# Fitting a nanobody to an ATP-cone domain

A protein surface that mixes exposed hydrocarbon with charged groups sets a binder two tasks at once. It must cover the nonpolar side chains closely, and it must give a partner to any polar group that it takes away from water. The site on this ATP-cone domain-containing protein from Lahexavirus posed that problem, with helices bearing leucines and methionines alongside acidic and basic residues.

Target sequence: MVEVVNKGFQEPFDINRIIESVQTAMENAGYQDLQDALQIALEVQSKVLDKDVVSTEVLLDLVMERLMDLGNVYILKSYLLKSLGVPG

Starting nanobody (VHH): QVQLVESGGGLVQAGGSLRLSCAASGRTDSINLTGWFRQAPGKERDIVAAIHSGNGKTYYADSVKGRFTISRDNAKNTVYLQMNSLKPEDTAVYYCNAFFASGGGFGLEGSWGQGTQVTVSS

Co-folded model of the target and the binder:
Amino acid sequence: MVEVVNKGFQEPFDINRIIESVQTAMENAGYQDLQDALQIALEVQSKVLDKDVVSTEVLLDLVMERLMDLGNVYILKSYLLKSLGVPG
Amino acid sequence: QVQLVESGGGLVQAGGSLRLSCAASGRTDSINLTGWFRQAPGKERDIVAAIHSGNGKTYYADSVKGRFTISRDNAKNTVYLQMNSLKPEDTAVYYCNAFFASGGGFGLEGSWGQGTQVTVSS
């Protein structure tokens, strides 16, 4: 079982957290078909299944790469800005 | 901290070409993505193109696909935006910036600069 390092704590990898993060970016961008969020999360999972430990930063980067492949400017922008805790 | 400076804008006729440069100075070992953005009067700043630092994967907004090309020259620490088949709708101030992953999100490498004006006349 892959573990995620977040702020010095390890916790089990949870695909639902990735799905929710992508869904939030899509919803904030006005995109309502969320099937792609599951596909992205499954692809990220496949990249880390053989690791013992992965950082949150690696997961963020993997999601960003998949959003670049998806090609929707509003979703990618939302994901990058949402992850920063966009001011306000 | 990294300084990112845009250059290469100008006035060009529709159908013409320009090449923008985003020169980086300082150190940023953890940059994940460098992007070009544009802002037309009265509109929000939108991403136009981006390039992944690690694998060189590129991203383009639909409005520029097939016309714009982003590239990176590692020796010069510079990211370029080649803009071909320019349209009046491409008129905007163009900015570059970079993102790094830290903790639970992405941070910007620097403040938005003054940008470089691109004006496309018909």

The structures and outcomes were all computed rather than measured, so each statement about binding is a prediction drawn from a model of the interface. Residues are numbered sequentially along each chain, without an antibody numbering scheme. Every swap was made in the binder, and each trial was built on the running best and compared with it.

## CDR2 and CDR3 on the helical face

Trial 1 combined H52L in CDR2 with G105P and E109D in CDR3. H52 had hydrogen-bonded to the target's D61 and E65 and lain against M68, G105 had only grazed target L60 and S83, and E109 had no steady partner. Predicted binding was essentially unchanged, and the starting design remained the running best. L52 gave up the hydrogen bonds and packed against target M64, E65 and M68, while P105 and D109 made only glancing contacts. Nonpolar packing may have made up for the lost polar bonds, although the effects of the swaps could not be separated.

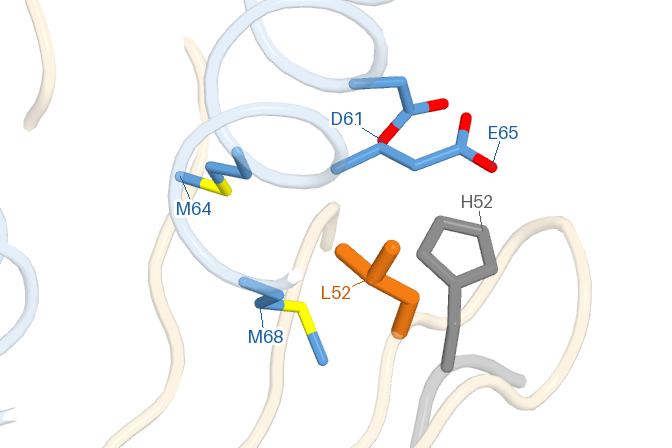
H52L beside target D61, M64, E65 and M68, with the old side chain in gray, the new one in orange and the target's residues in blue. Throughout, dashed lines are the polar contacts of just the one model drawn; a bond that most other predictions lack is treated as absent in the text.

Trial 2 made the swap S102H in CDR3, where the serine had brushed the target's E57. The variant was less likely to bind, by the model, and was dropped. No reliable pose emerged. A bulky ring may have been hard to accommodate there, but so light an original contact offered little explanation.

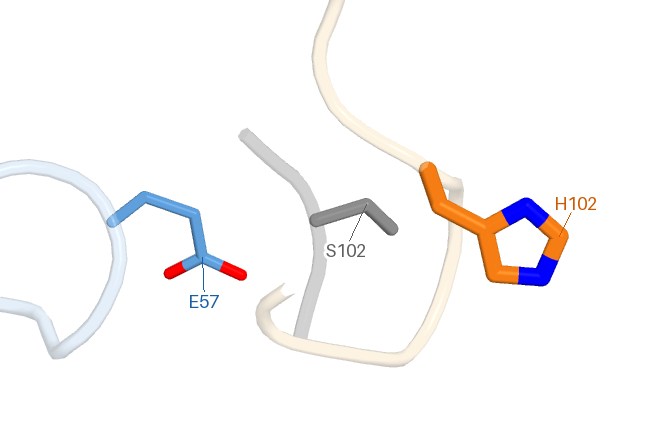
S102H near target E57, with the variant laid onto the earlier design's pose.

In trial 3, N55Q lengthened a CDR2 side chain that had hydrogen-bonded to target E65. The calculation disfavored it, and N55 stayed. The complex again could not be modelled with confidence. Glutamine carries the same amide one carbon farther out, so the bond to E65 may have depended on the shorter reach.

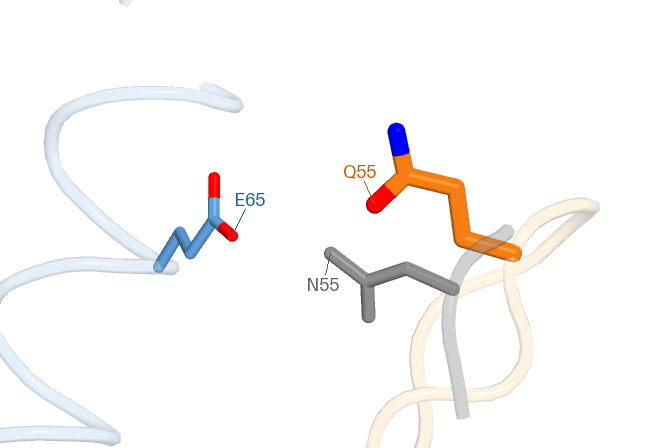
N55Q beside target E65.

Trial 4 tested F99Y, adding a hydroxyl to a CDR3 ring that had rested on target L80 and L84. Predicted binding was greatly reduced, and the phenylalanine was kept. The model found no convincing placement for the variant. A plausible reason was that leucines cannot hydrogen-bond through their side chains, leaving nothing to repay the hydroxyl for lost water.

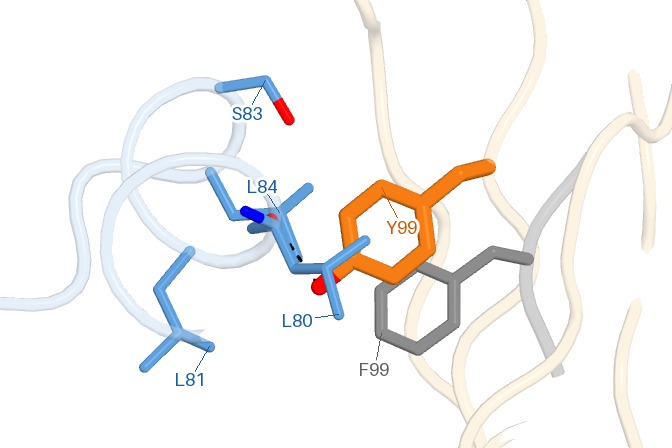
F99Y with target L80, L81, S83 and L84.

## CDR2 and the patch around V73

Trial 5 introduced Y59M in CDR2. The tyrosine had covered target M68, G71, N72, V73 and L76 and hydrogen-bonded to the backbone of V73. This design was expected to be a much stronger binder and became the running best. M59 covered the same residues without the hydrogen bond, suggesting that a flexible, nonpolar chain fitted the patch better than a rigid ring.

Distant contacts changed too. Binder N32 gained packing on target M64, and the backbones of binder G104 and G105 formed hydrogen bonds to target K7 and T56, respectively. Part of the predicted gain may therefore have come from a resettling of the whole interface.

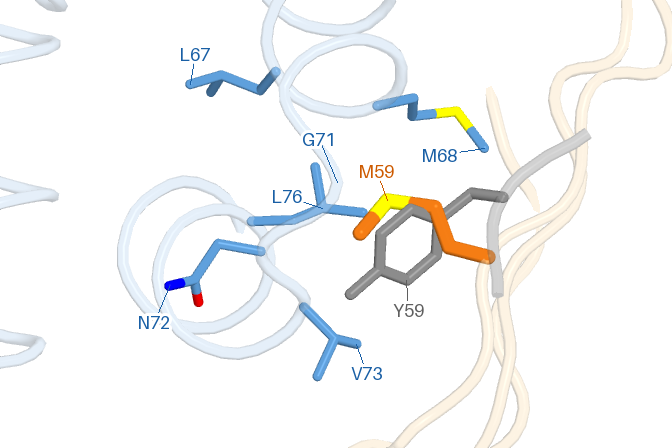
Y59M among target L67, M68, G71, N72, V73 and L76.

## CDR1 and its CDR3 neighbors

Trial 6 brought together N32M in CDR1 with N97Y and G105A in CDR3. N32 had hydrogen-bonded to target D61 and packed on M64, N97 had made no lasting contact, and G105 had held the backbone bond to T56. The combination was predicted to be harmful and was discarded. M32 lay against target L60 and D61 with no hydrogen bond, Y97 found no partner, and A105 only skimmed N6, E11 and R17. The binder's backbone bonds to T56 and K7 both disappeared. These polar losses were a likely cause, though no single swap could be blamed.

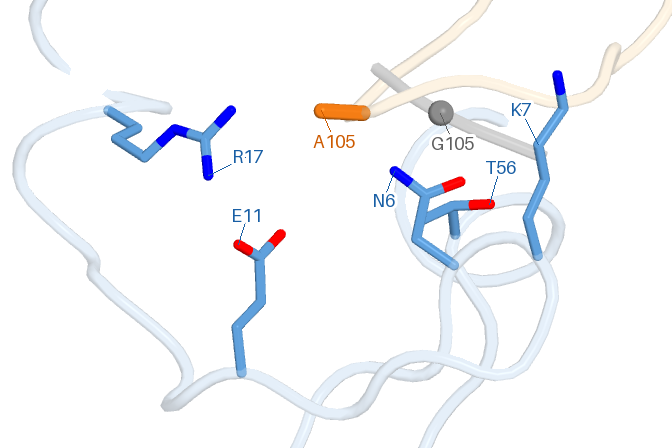
G105A with target N6, K7, E11, R17 and T56.

Trial 7 made N32R alone, replacing the asparagine that had touched target D61 and M64. By the model, the variant was far less likely to bind, and it was set aside. Despite the acidic residues nearby, R32 formed no salt bridge and made only faint contact with D61 and M64. CDR3 also lost its backbone bonds to target K7 and T56. In this background, the long side chain apparently could not be seated without disturbing other contacts.

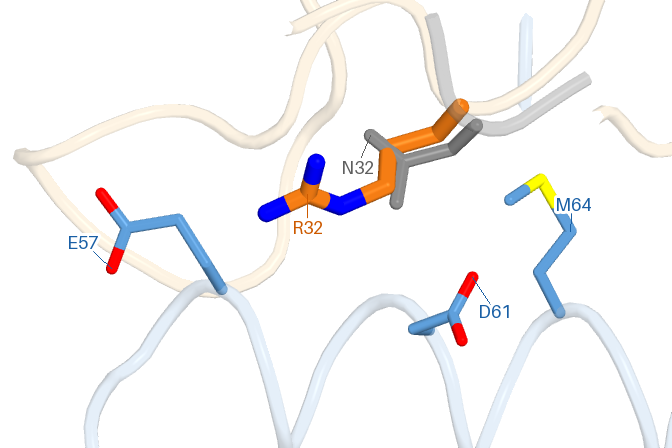
N32R near target E57, D61 and M64.

Trial 8 combined L33F in CDR1 with F99R and A101H in CDR3. L33 had packed on target M64, M68 and L76, F99 on L80 and L84, and A101 on E57 and L60. The calculation strongly disfavored the set, and none of it was kept. With no dependable pose, the cause could only be inferred. Larger side chains may have crowded the interface, and a charge at 99 would have suited the leucines poorly, much as the hydroxyl seemed to in trial 4.

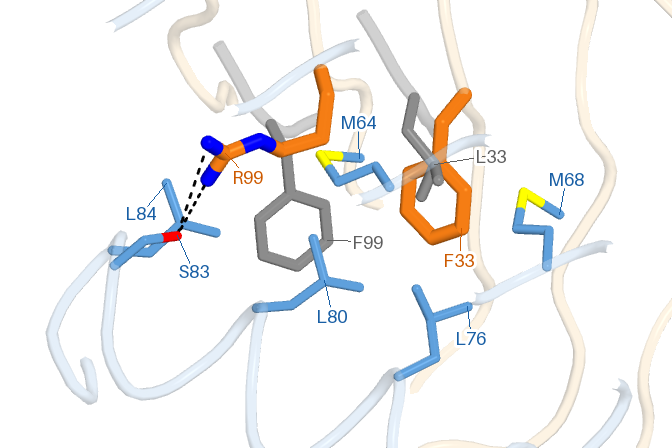
L33F and F99R with target M64, M68, L76, L80, S83 and L84.

## The CDR3 loop

Trial 9 tested G105P by itself, at the glycine whose backbone had bonded to target T56. Predicted binding fell sharply, so the glycine stayed. P105 barely reached target N6, the bond to T56 was gone, and so were the contacts of binder G104 with K7 and of F106 with N6. Proline has no backbone NH and restricts the chain's shape, which probably disrupted this arrangement of the loop. That would also explain its tolerance in trial 1, when G105 had no such bond to lose.

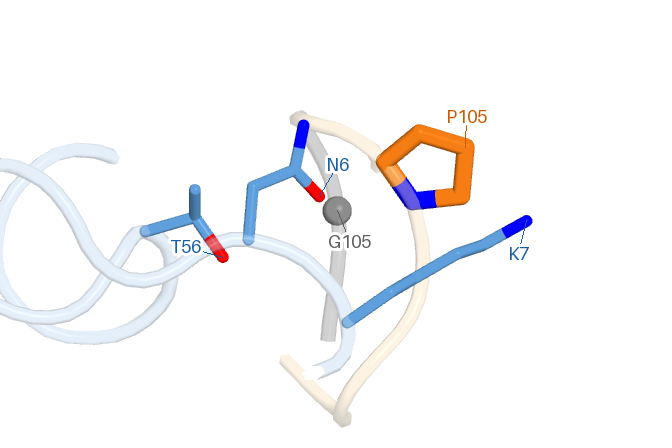
G105P near target N6, K7 and T56.

Trial 10 made the swap F106Y. In the starting design, F106 had lain on target L60, M64, Y79 and L80, but in the running best it sat against N6, R17, T56 and L59. The swap was predicted to be helpful and was carried forward. Y106 packed on the same residues with no new hydrogen bond, so the contacts did not directly explain the gain. These largely polar surroundings may simply have suited a hydroxyl better than the leucines around position 99 did.

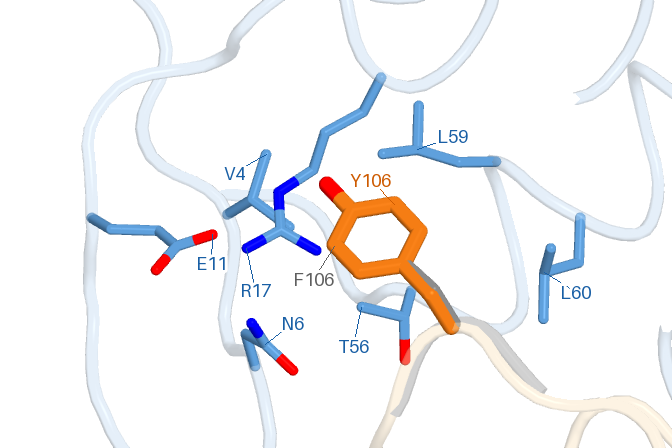
F106Y among target V4, N6, E11, R17, T56, L59 and L60.

Trial 11 joined N55T, G105P and E109L. N55 by then only grazed target E65, G105 still bonded to T56, and E109 lightly touched L84. The result was expected to be a much weaker binder and was not retained. T55 and L109 remained marginal, while P105 packed on target E11 and the backbone bonds to T56 and K7 were lost, despite a new salt bridge from binder K57 to target E65. Given trial 9, the proline was the likeliest cause.

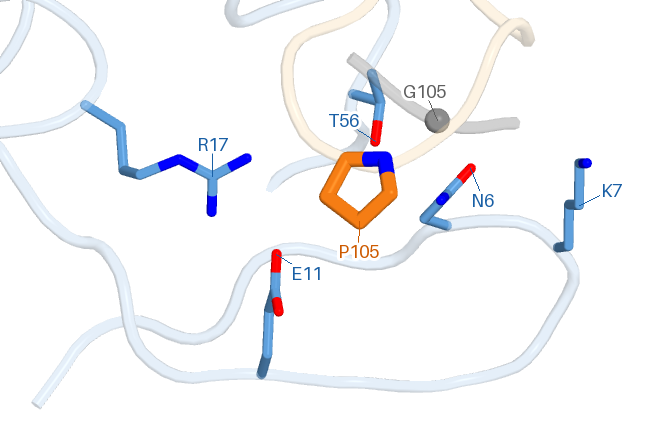
G105P with target N6, K7, E11, R17 and T56.

In trial 12, G105L put a large nonpolar side chain on the residue that had bonded to target T56. It was predicted to be very harmful, and the running best stood. L105 packed broadly on target V4, V5, N6, F9, Q10 and E11, and binder G104 gained a backbone bond to N6. However, the bonds to T56 and K7 vanished, as did the packing of binder Y106 on N6. The extra contact apparently could not replace the close backbone approach that glycine allowed.

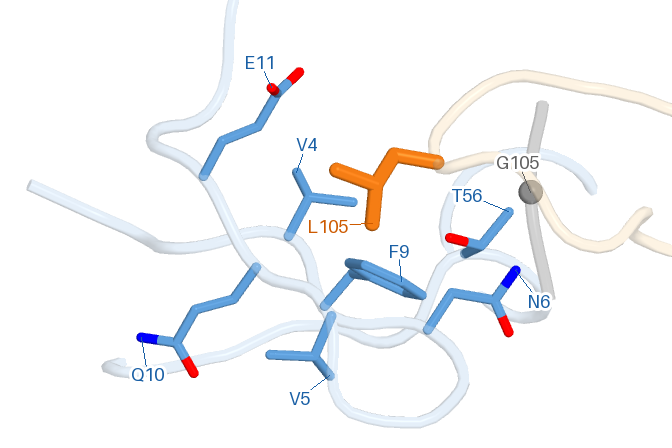
G105L with target V4, V5, N6, F9, Q10, E11 and T56.

Trial 13 returned to the serine at the edge of target E57 with S102Y. Predicted binding was reduced, and the swap was dropped. The tyrosine touched E57 no more firmly, and binder G104 lost its bond to target K7. As with histidine in trial 2, a ring here may have unsettled the loop while adding nothing.

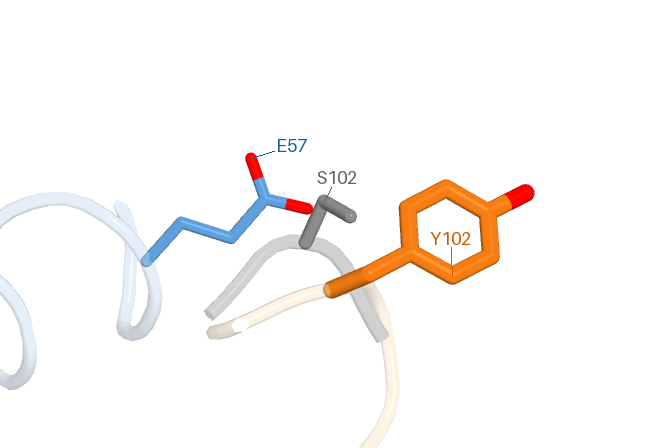
S102Y near target E57.

Trial 14 combined F99Y, S102A and L108M. F99 had rested on target L80 and L84, and S102 had brushed E57. L108 had packed on L60, M64, Y79, L80 and S83, with a backbone hydrogen bond to S83. This design was much less likely to bind, by the model, and was discarded. Y99 kept its leucine contacts and added M64, A102 only skimmed N6 and T56, and M108 kept the packing but lost the backbone bond. Binder R45 also lost its hydrogen bond to target K77. Trial 4 made F99Y the main suspect, though the other swaps may have contributed.

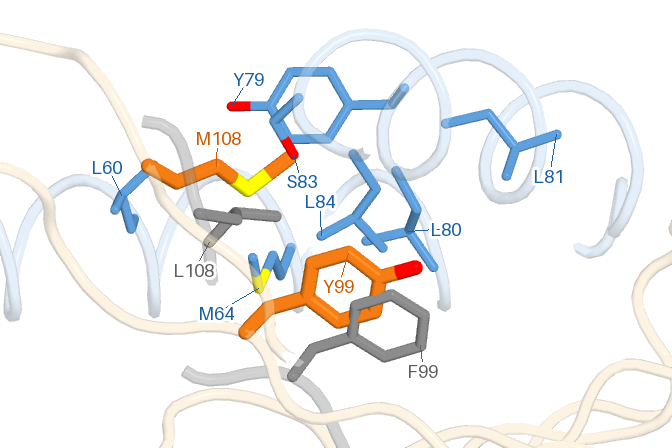
L108M and F99Y with target L60, M64, Y79, L80, L81, S83 and L84.

## The charged rim

Trial 15 made one swap in each CDR: N32R, H52L and G103D. N32 had hydrogen-bonded to target D61 and packed on M64, H52 had bonded to D61 and packed on E65 and M68, and G103 had no steady contact. The calculation favored the combination, which became the running best. R32 now formed salt bridges with target E57 and D61, L52 packed on M64, E65 and M68, and D103 formed a salt bridge with K7. Binder R27 also came near K7, a potentially repulsive pairing.

Since N32R alone had been predicted to be very harmful, its effect evidently depended on its companions. Removing the histidine may have freed D61 for the arginine, while D103 may have anchored CDR3. The predicted gain could be credited only to the set.

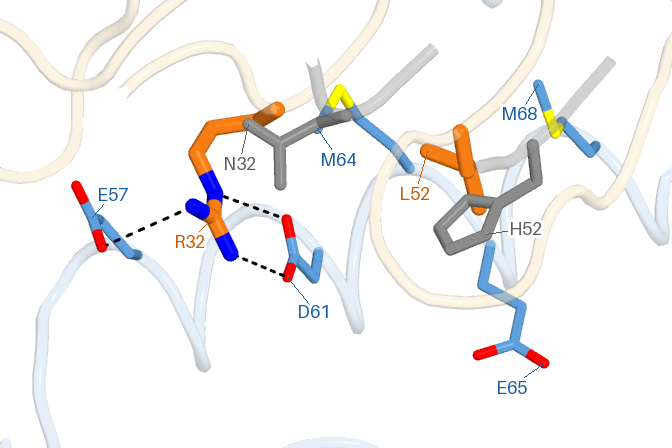
H52L and N32R with target E57, D61, M64, E65 and M68.

Trial 16 tested R32K, keeping the positive charge that had paired with target E57 and D61. Predicted binding was greatly reduced, and the arginine was retained. K32 made both salt bridges and added packing on D61 and M64, so its own contacts did not explain the loss. Arginine's broad guanidinium group may have offered better hydrogen-bond geometry. Binder G105 also lost its backbone bond, which by then ran to target N6.

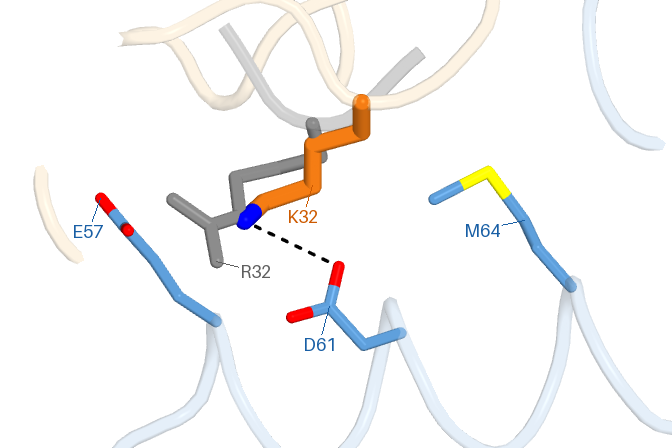
R32K beside target E57, D61 and M64.

## What the target wants from a binder

The best design overall came from trial 15 and carried N32R, H52L, Y59M, G103D and F106Y. Its interface was modelled with confidence, and it was expected to be a much stronger binder than the starting nanobody.

Final design: QVQLVESGGGLVQAGGSLRLSCAASGRTDSIRLTGWFRQAPGKERDIVAAILSGNGKTMYADSVKGRFTISRDNAKNTVYLQMNSLKPEDTAVYYCNAFFASDGGYGLEGSWGQGTQVTVSS

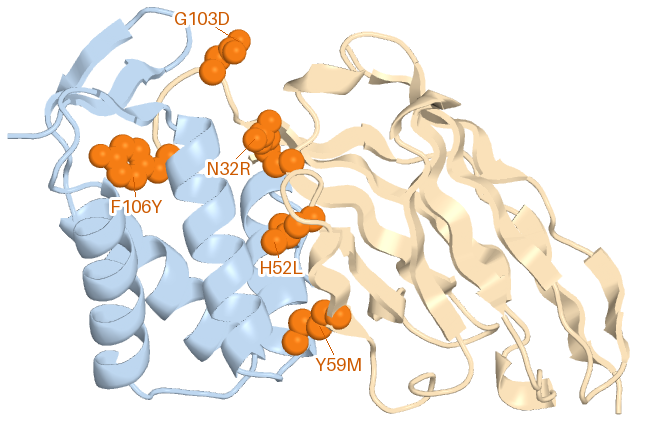
The whole final complex, with the target in pale blue, the binder in pale orange and the side chains that differ from the start as orange spheres.

The predictions favored nonpolar cover for the target's helices. Binder M59 lay on the patch around M68, V73 and L76, and F99 on L80 and L84. Binder L33, L52 and L108 surrounded target M64, though none was tested alone. Tyrosine was preferred at 106, where in the final model it packed on target V4, R17, I18 and L59 and hydrogen-bonded to the backbone of D14.

Around that core, the favored design matched charges. Binder R32 met target E57 and D61, and D103 met K7, a pair of swaps favored in company with L52. Binder K57 paired with target D69 and framework D46 with K77, while N55 offered a short amide to E65. Glycines at 104 and 105 brought the CDR3 backbone within bonding distance of target N6.

The predictions argued against a polar or charged side chain at 99, a ring at 102, glutamine at 55, and lysine in place of R32. They also disfavored arginine at 32 without its companion swaps, and any tested replacement of G105 once its backbone had engaged the target.